The target was the acyl carrier protein of Pseudoramibacter alactolyticus.

Target sequence: MDVMERLGDLIGENYNLDHVELREDTRLIEDLHLDSLDMVEMVVEIEDAFDIVIPEEKMEAMENIGDVVGVIEALSGK

Starting nanobody, numbered sequentially along the chain: QVQLVESGGGLVQAGGSLRLSCAVSGRTDSLEYVGWFRQAPGKEREFVAGIYASNGLTYVADSAKGRFTISRDNAKNSVYLQMDSLKPEDTALYYCAASETSGIRRVQSEDGMDYWGQGTQVTVSS

Backbone model:
């Protein structure tokens, strides 16, 4: 299962978004309505699920799903 | 002041359908989100489905996925919950609720709702 598919499953399960097709250009705040607390919690859930540590600068630069996928891929080496 | 009035509840046989309506009135321009919650006898009130005003993004709880659809009619200031393939376990008092805040997790919790309707009863017989 690739990173995009795993991320989609994680977000769908945690936020009741399984019925929504997530695309790389889907914006985290503007499209999914994640507030600042949601963003921190999502990062923690991603770190646990993918066994990685996301630096704060990377977290602050994430705007869309594609950014999240790219960070996961870079940090997991997979 | 914001007021929410639910309608459309009733008695239906398992496998049947109902459409719930939530009429929203008052100062509606501050609302970010409208959702449906339900409370079965002896259980806590739980999230069912919701919809954002800004982009129409919808959220549907696992128990309702594939069976319930939420929609809105901005001209009528109304939100609808179409419930298909109803089961006896869907029996509950269904509440319409609204929030002026927009965080995705907060709006799927009753603590995130600023306004509540009185509820409409849905009873599904086997």
């Amino acid at each position: 299962m690739d990173v995009m598919e795993r991320l989609g499953d994680l977000i769908g399960e945690n936020y009741n978004l399984d019925h929504v097709e997530l695309r790389e250009d889907t914006r985290l705040i503007e499209d999914l309505h994640l507030d600042s607390l949601d963003m921190v919690e999502m990062v923690v859930e991603i770190e646990d699920a993918f066994d990685i540590v996301i630096p704060e600068e990377k977290m602050e630069a994430m705007e869309n799903i594609g950014d999240v996928v790219g960070v996961i891929e870079a940090l997991s080496g997979k | 002041q914001v007021q929410l009035v639910e309608s459309g509840g009733g008695l239906v046989q398992a496998g049947g359908s109902l459409r719930l309506s939530c009429a929203v009135s008052g100062r509606t321009d501050s609302l970010e989100y409208v959702g449906w919650f339900r409370q079965a006898p002896g259980k806590e009130r739980e999230f069912v489905a919701g919809i954002y005003a800004s982009n129409g993004l919808t959220y549907v709880a696992d128990s309702a996925k594939g069976r319930f659809t939420i929609s809105r009619d901005n001209a009528k200031n109304s939100v609808y919950l179409q419930m298909d393939s109803l089961k006896p376990e869907d029996t509950a008092l269904y509440y319409c609720a609204a929030s002026e805040t927009s965080g995705i997790r907060r709006v799927q919790s009753e603590d995130g709702m600023d306004y509540w309707g009185q509820g409409t009863q849905v009873t599904v017989s086997s």

All structures and effects on binding described here were computed, and none was measured.

## Round 1: L31I

The change L31I altered a CDR1 leucine that had no stable contact with the target. It was predicted to be strongly beneficial, and the variant became the current lead. Ile31 made no stable contact either, so the contacts did not explain the gain. The β-branched side chain may have acted indirectly, by shaping the nanobody's loops.

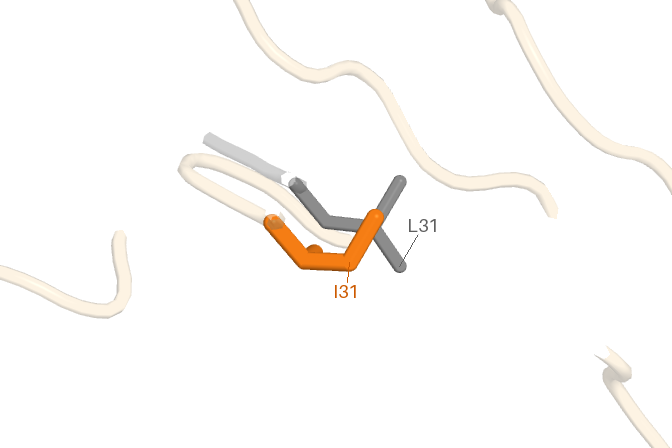
Close-up of L31I, with the old side chain in gray and the new one in orange; target residues, blue in the close-ups, are too distant to be drawn here. The close-ups each come from a single predicted structure, whose polar contacts are dashed; the text follows the consensus of the predictions, so the two can differ.

## Round 2: S102G

In CDR3, S102G removed the side chain of a serine that grazed target His33 and Asp35. Predicted affinity fell sharply, and the lead was retained. Gly102 brushed only His33. Binder Ile104 gained packing against target Leu17, but framework Val60 and Lys65 lost contacts with target Asn16, His19 and Asp18. Glycine may have loosened the loop enough to shift the whole nanobody.

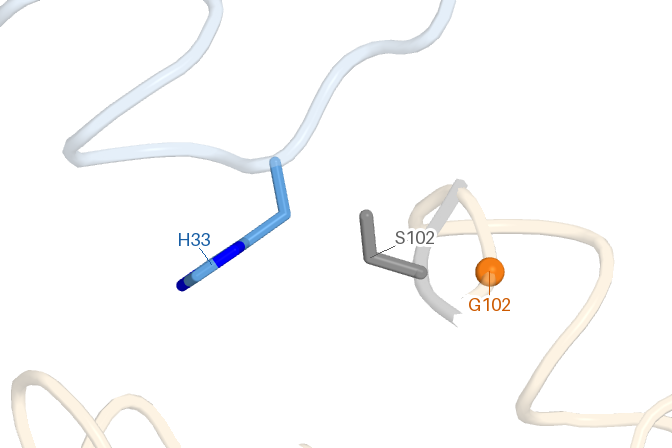
Close-up of S102G with target His33.

## Round 3: Q108S

Q108S shortened CDR3 Gln108, which hydrogen-bonded to target Asn16 and to the backbone of target Tyr15. The change was predicted to be strongly deleterious and was dropped. The variant could not be placed reliably on the target. Serine is also polar, but it probably lacked the reach to serve both partners as the glutamine amide could.

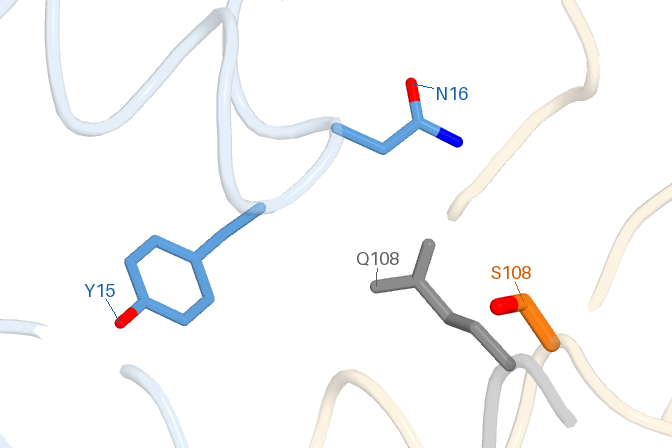
Close-up of Q108S with target Tyr15 and Asn16.

## Round 4: N55D

CDR2 Asn55 hydrogen-bonded to the backbone of target Asp31, and both hydrogen-bonded to and packed against target His33. N55D replaced its amide with a carboxylate. A large fall in predicted affinity followed, leaving the lead unchanged. Asp55 kept only the hydrogen bond to His33, and binder Leu57 lost its packing against target Val20, Leu32 and His33. A carboxylate cannot donate a hydrogen bond to a backbone carbonyl, and its charge was probably unwelcome near target Glu30 and Asp31.

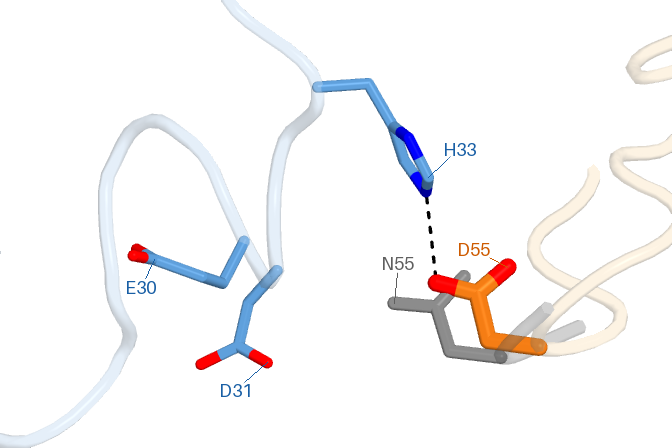
Close-up of N55D with target Glu30, Asp31 and His33.

## Round 5: N55R

N55R put a long, positive side chain in place of the same asparagine, the partner of target His33 and the Asp31 backbone. This was predicted to be highly deleterious and was not kept. No dependable binding pose emerged. Although arginine could in principle pair with the nearby acidic residues, it was probably too long to reproduce the close hydrogen bonds of asparagine.

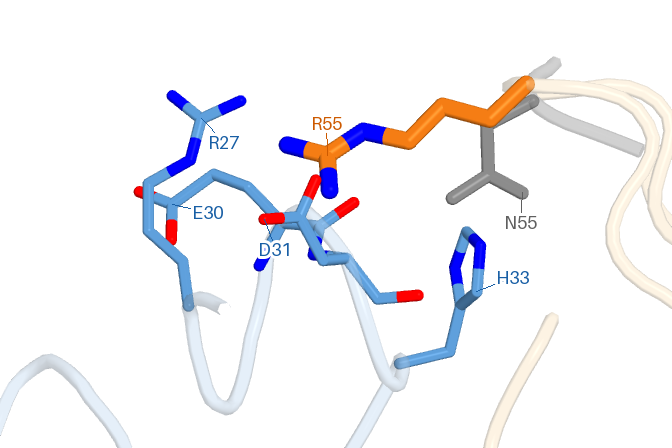
Close-up of N55R, laid onto the lead's pose, with target Arg27, Glu30, Asp31 and His33.

## Round 6: Y52K

The CDR2 change Y52K exchanged a tyrosine that packed against target His33 for lysine. Predicted affinity dropped steeply, so the lead stood. The modelled complex was too uncertain to assign new contacts. A flat aromatic ring plausibly supported the histidine in a way that a flexible, charged chain could not.

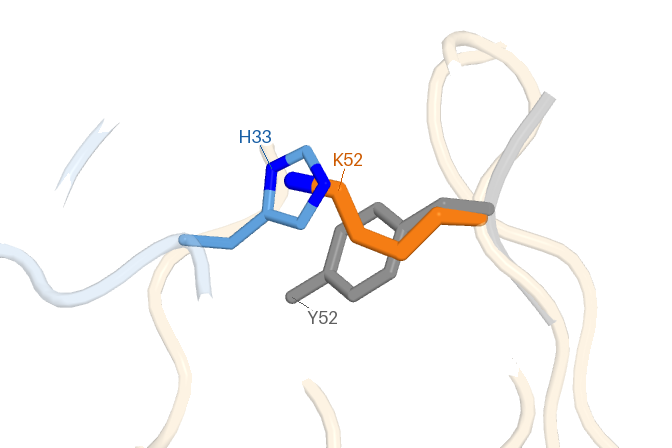
Close-up of Y52K, laid onto the lead's pose, with target His33.

## Round 7: G103L

CDR3 Gly103 formed a backbone-to-backbone hydrogen bond with target His33, and G103L gave it a bulky hydrophobic side chain. The prediction was strongly deleterious, and the change was discarded. The variant had no well-defined position on the target. With the loop running so close to the target's main chain, there was probably no room for leucine.

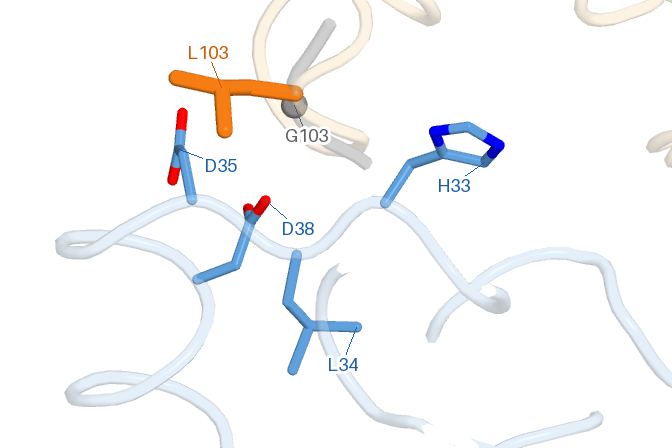
Close-up of G103L, laid onto the lead's pose, with target His33, Leu34, Asp35 and Asp38.

## Round 8: G103A

G103A added just a methyl group to the glycine whose backbone paired with target His33. Predicted affinity again fell far below that of the lead, which was retained. Once more, no reliable pose was found. Together, the two variants suggested either that no side chain fitted here or that the loop needed a backbone conformation accessible mainly to glycine.

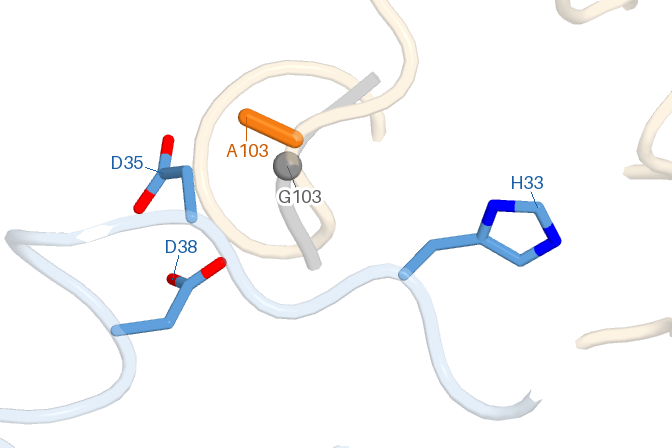
Close-up of G103A, laid onto the lead's pose, with target His33, Asp35 and Asp38.

## Round 9: Y59W

Y59W enlarged CDR2 Tyr59, which packed against target Leu17 and hydrogen-bonded to the backbone of target Leu32. The change was predicted to be markedly deleterious and was set aside. The arrangement of the complex became uncertain, possibly because the wider indole ring did not fit the space that tyrosine had occupied.

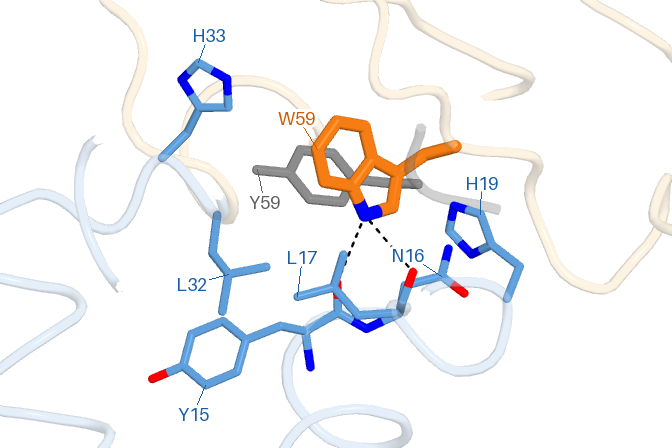
Close-up of Y59W with target Tyr15, Asn16, Leu17, His19, Leu32 and His33.

## Round 10: T101S

T101S removed a methyl group from CDR3 Thr101, which had no lasting contact with the target. Predicted affinity fell substantially, and the lead stayed in place. Ser101 also lacked stable contacts. Binder Ile104 gained packing against target Leu17, whereas CDR2 lost Leu57 packing on target Val20 and the hydrogen bonds from Thr58 to target His19 and from Tyr59 to the target Leu32 backbone. The effect was presumably transmitted through loop conformation.

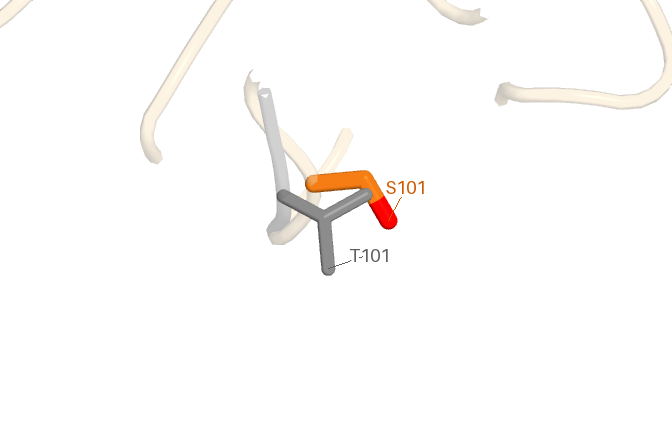
Close-up of T101S, with no target residue near enough to be drawn.

## Round 11: T101R

T101R placed arginine at the same CDR3 position, where threonine made no stable target contact. It was predicted to be beneficial, and L31I+T101R became the current lead. Arg101 formed no steady contact of its own. Binder Arg105 gained a hydrogen bond to the backbone of target Asn14, while binder Ile104 lost its backbone bond with target His33. A small loop adjustment or long-range attraction to this acidic target could have contributed, but the contacts did not settle the cause.

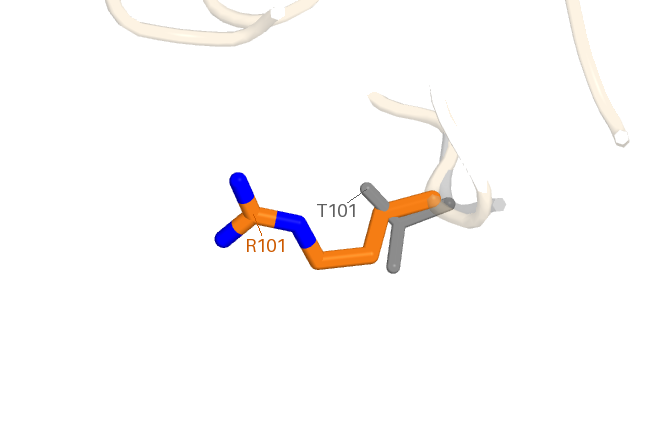
Close-up of T101R, with no target residue near enough to be drawn.

## Round 12: Y59S

Y59S removed the ring of binder Tyr59, which lay against target Leu17 and hydrogen-bonded to the target Leu32 backbone. The change was predicted to be neutral and was not adopted. Ser59 packed against target Asn16 instead. Binder Ile104 gained packing against target Leu17 and His33 and recovered its backbone bond with His33. Meanwhile, binder Val60, Gly103 and Arg106 lost contacts with target His19, His33 and Asp35, respectively. These gains and losses may have balanced, and the tyrosine appeared dispensable in this design.

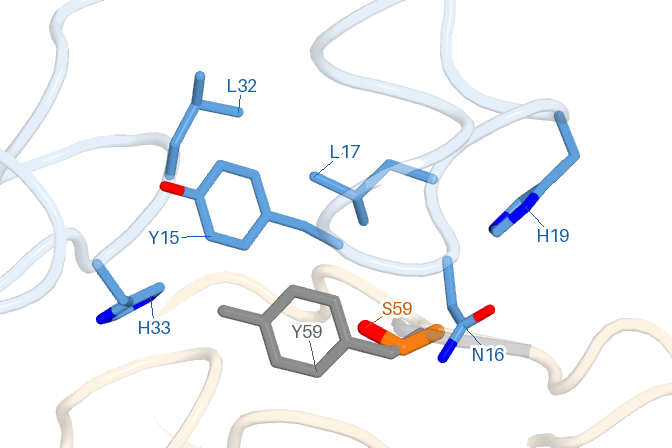
Close-up of Y59S with target Tyr15, Asn16, Leu17, His19, Leu32 and His33.

## Round 13: T58I

CDR2 Thr58 hydrogen-bonded to target His19 through both its backbone and its side chain. T58I kept the branching but removed the hydroxyl. Predicted affinity fell, and the lead was retained. Ile58 preserved the backbone bond and packed against His19, but the neighboring framework lost the contacts of Val60 with target Asn16 and His19 and the packing of Lys65 on target Asp18. Hydrophobic contact seemed a poor substitute for the hydroxyl's hydrogen bond.

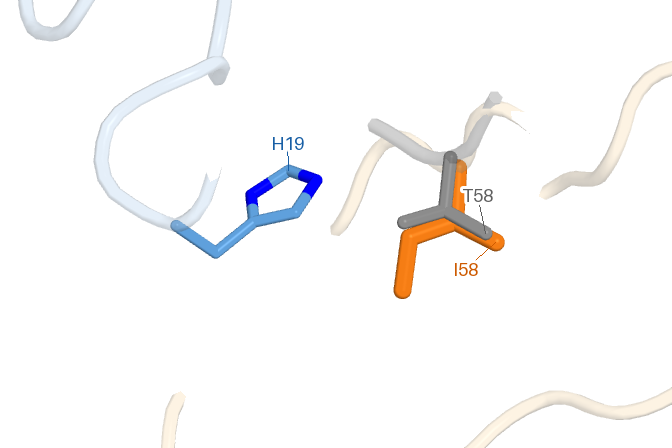
Close-up of T58I with target His19.

## Round 14: N55K

N55K introduced lysine in place of binder Asn55, which engaged target His33 and the Asp31 backbone. It was predicted to be strongly deleterious and was not carried forward. The variant yielded no trustworthy pose. As aspartate, arginine and lysine had all fared badly, the site appeared to favor a compact, neutral amide over a charge of either sign.

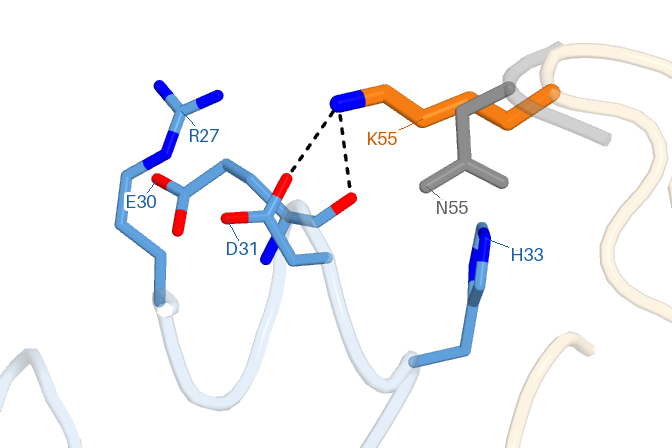
Close-up of N55K with target Arg27, Glu30, Asp31 and His33.

## Round 15: L57V

L57V shortened CDR2 Leu57, which packed against target Leu17, Val20, Leu32 and His33. The predicted loss of affinity was large, and the lead remained as it was. The nanobody could no longer be positioned with confidence. Valine is hydrophobic too, but it is shorter and branches closer to the backbone, so it probably could not fill this largely nonpolar patch.

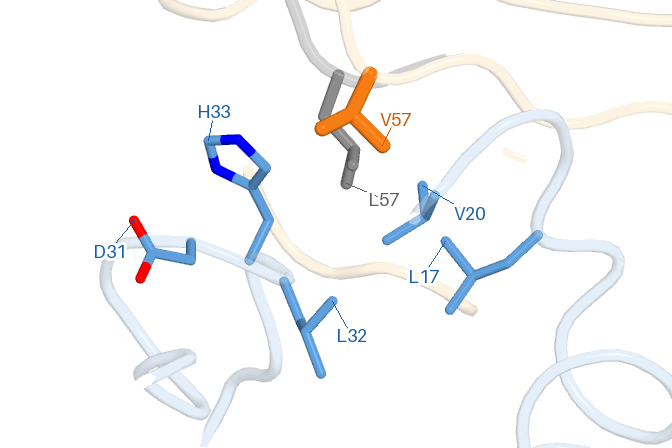
Close-up of L57V with target Leu17, Val20, Asp31, Leu32 and His33.

## Round 16: Y33A

Y33A truncated the binder's CDR1 Tyr33, which had no stable target contact. Predicted affinity rose, and L31I+Y33A+T101R became the current lead. Ala33 made no stable contact either. Binder Ile104 regained its backbone bond with target His33, while binder Tyr59 lost its contacts with target Leu17 and Leu32, and binder Val60 lost its packing on target His19. Removing the ring may have let CDR3 settle differently, although this mixed exchange did not by itself account for the gain.

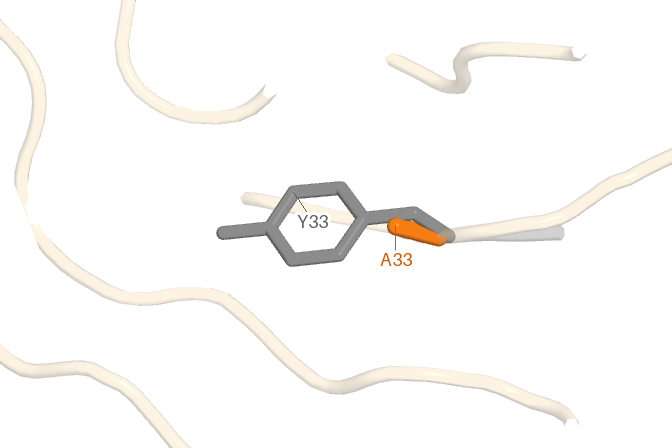
Close-up of Y33A, with no target residue near enough to be drawn.

## Round 17: Y59N

In the current lead, binder Tyr59 only skimmed target Tyr15, Asn16, Leu17 and His19. Y59N replaced it with a small amide. The change was predicted to be strongly deleterious and was dropped. Asn59 formed a hydrogen bond to the backbone of target Tyr15, so the contacts offered no clear explanation. Loss of the ring alone was an unconvincing cause, because serine had been tolerated here, albeit in an earlier lead.

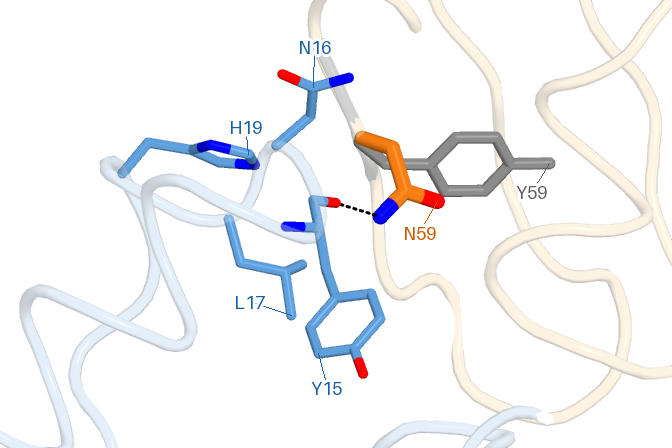
Close-up of Y59N with target Tyr15, Asn16, Leu17 and His19.

## Round 18: L57T

L57T set a small polar residue in place of the binder leucine that rested on target Leu17, Val20, Leu32 and His33. Predicted affinity fell sharply, and the lead was kept. Thr57 made only glancing contact with target Leu17, Val20, Asp31 and His33. Binder Asn55 also lost its packing on His33, and binder Thr58 its hydrogen bonds to target His19. As with valine, a short β-branched residue probably underfilled the patch, here unseating its CDR2 neighbors.

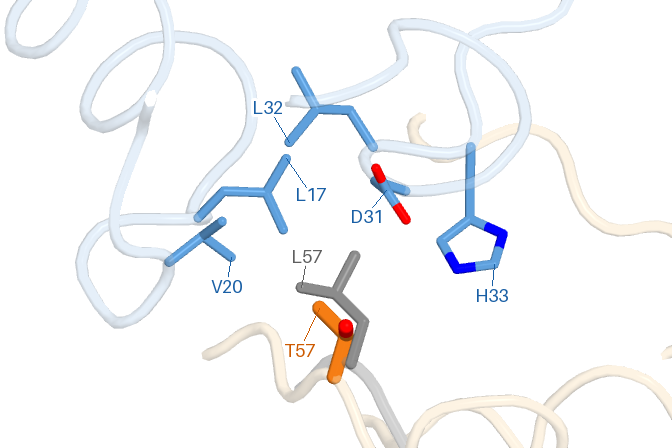
Close-up of L57T with target Leu17, Val20, Asp31, Leu32 and His33.

## Round 19: I104N

CDR3 Ile104 packed against target Tyr15, Leu17, Leu34 and Asp38, and its backbone hydrogen-bonded to Asp38 and to the backbone of target His33. I104N substituted a polar side chain of similar size. It was predicted to be highly deleterious and was not retained. No credible pose was obtained, probably because an amide was costly to bury among mostly hydrophobic residues.

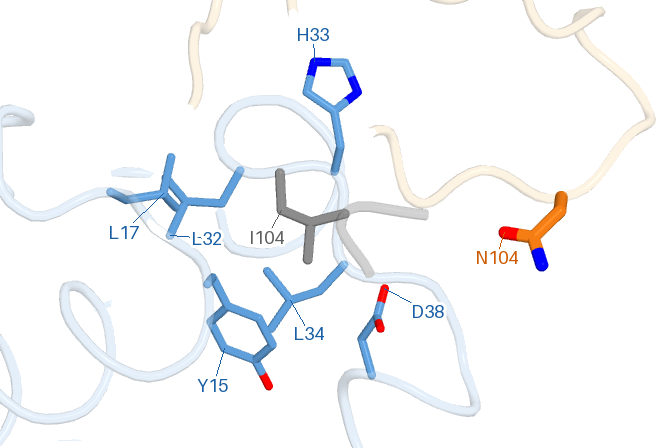
Close-up of I104N, laid onto the lead's pose, with target Tyr15, Leu17, Leu32, His33, Leu34 and Asp38.

## Final design and the target's preferences

The best design was L31I+Y33A+T101R. Its predicted affinity was far above that of the starting nanobody, and its interface was modelled with confidence.

Final sequence: QVQLVESGGGLVQAGGSLRLSCAVSGRTDSIEAVGWFRQAPGKEREFVAGIYASNGLTYVADSAKGRFTISRDNAKNSVYLQMDSLKPEDTALYYCAASERSGIRRVQSEDGMDYWGQGTQVTVSS

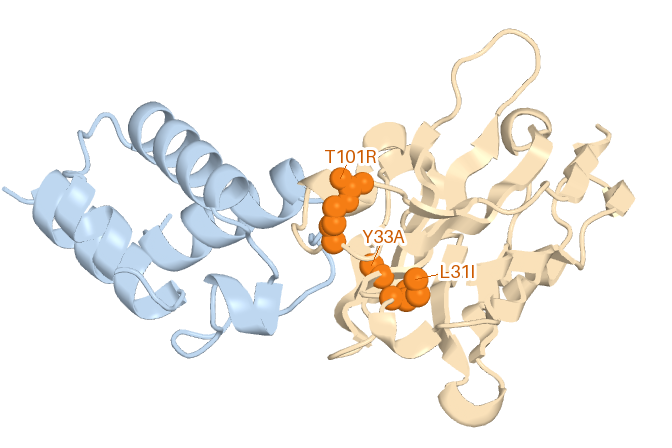
The whole final complex, with the target in pale blue, the binder in pale orange and the side chains that differ from the start as orange spheres.

The predictions favored two hydrophobic anchors on the binder: leucine at position 57 against target Leu17, Val20, Leu32 and His33, and isoleucine at 104 against target Tyr15, Leu17 and Leu34. Around target His33, they favored aromatic Tyr52, the neutral amide of Asn55 and glycine at 103. They also preferred the hydroxyl of Thr58 for target His19 and the long amide of Gln108 for target Tyr15 and Asn16.

In the final model, binder Lys65, Arg105 and Arg106 formed salt bridges with target Asp18, Glu41 and Asp35, respectively, and the backbone of binder Val60 paired with that of target Asn16. Binder Asp62 lay near the like-charged target Asp18. None of these binder positions was varied, so their contributions remained untested.

The predictions disfavored shorter or polar anchors, charge at binder position 55, lysine at 52, side chains at 103, glycine at 102, serine at 101 or 108, and tryptophan or asparagine at 59. Every predicted gain came from a position without stable target contact, so the favored approach was to preserve the core contacts and adjust the loop residues around them.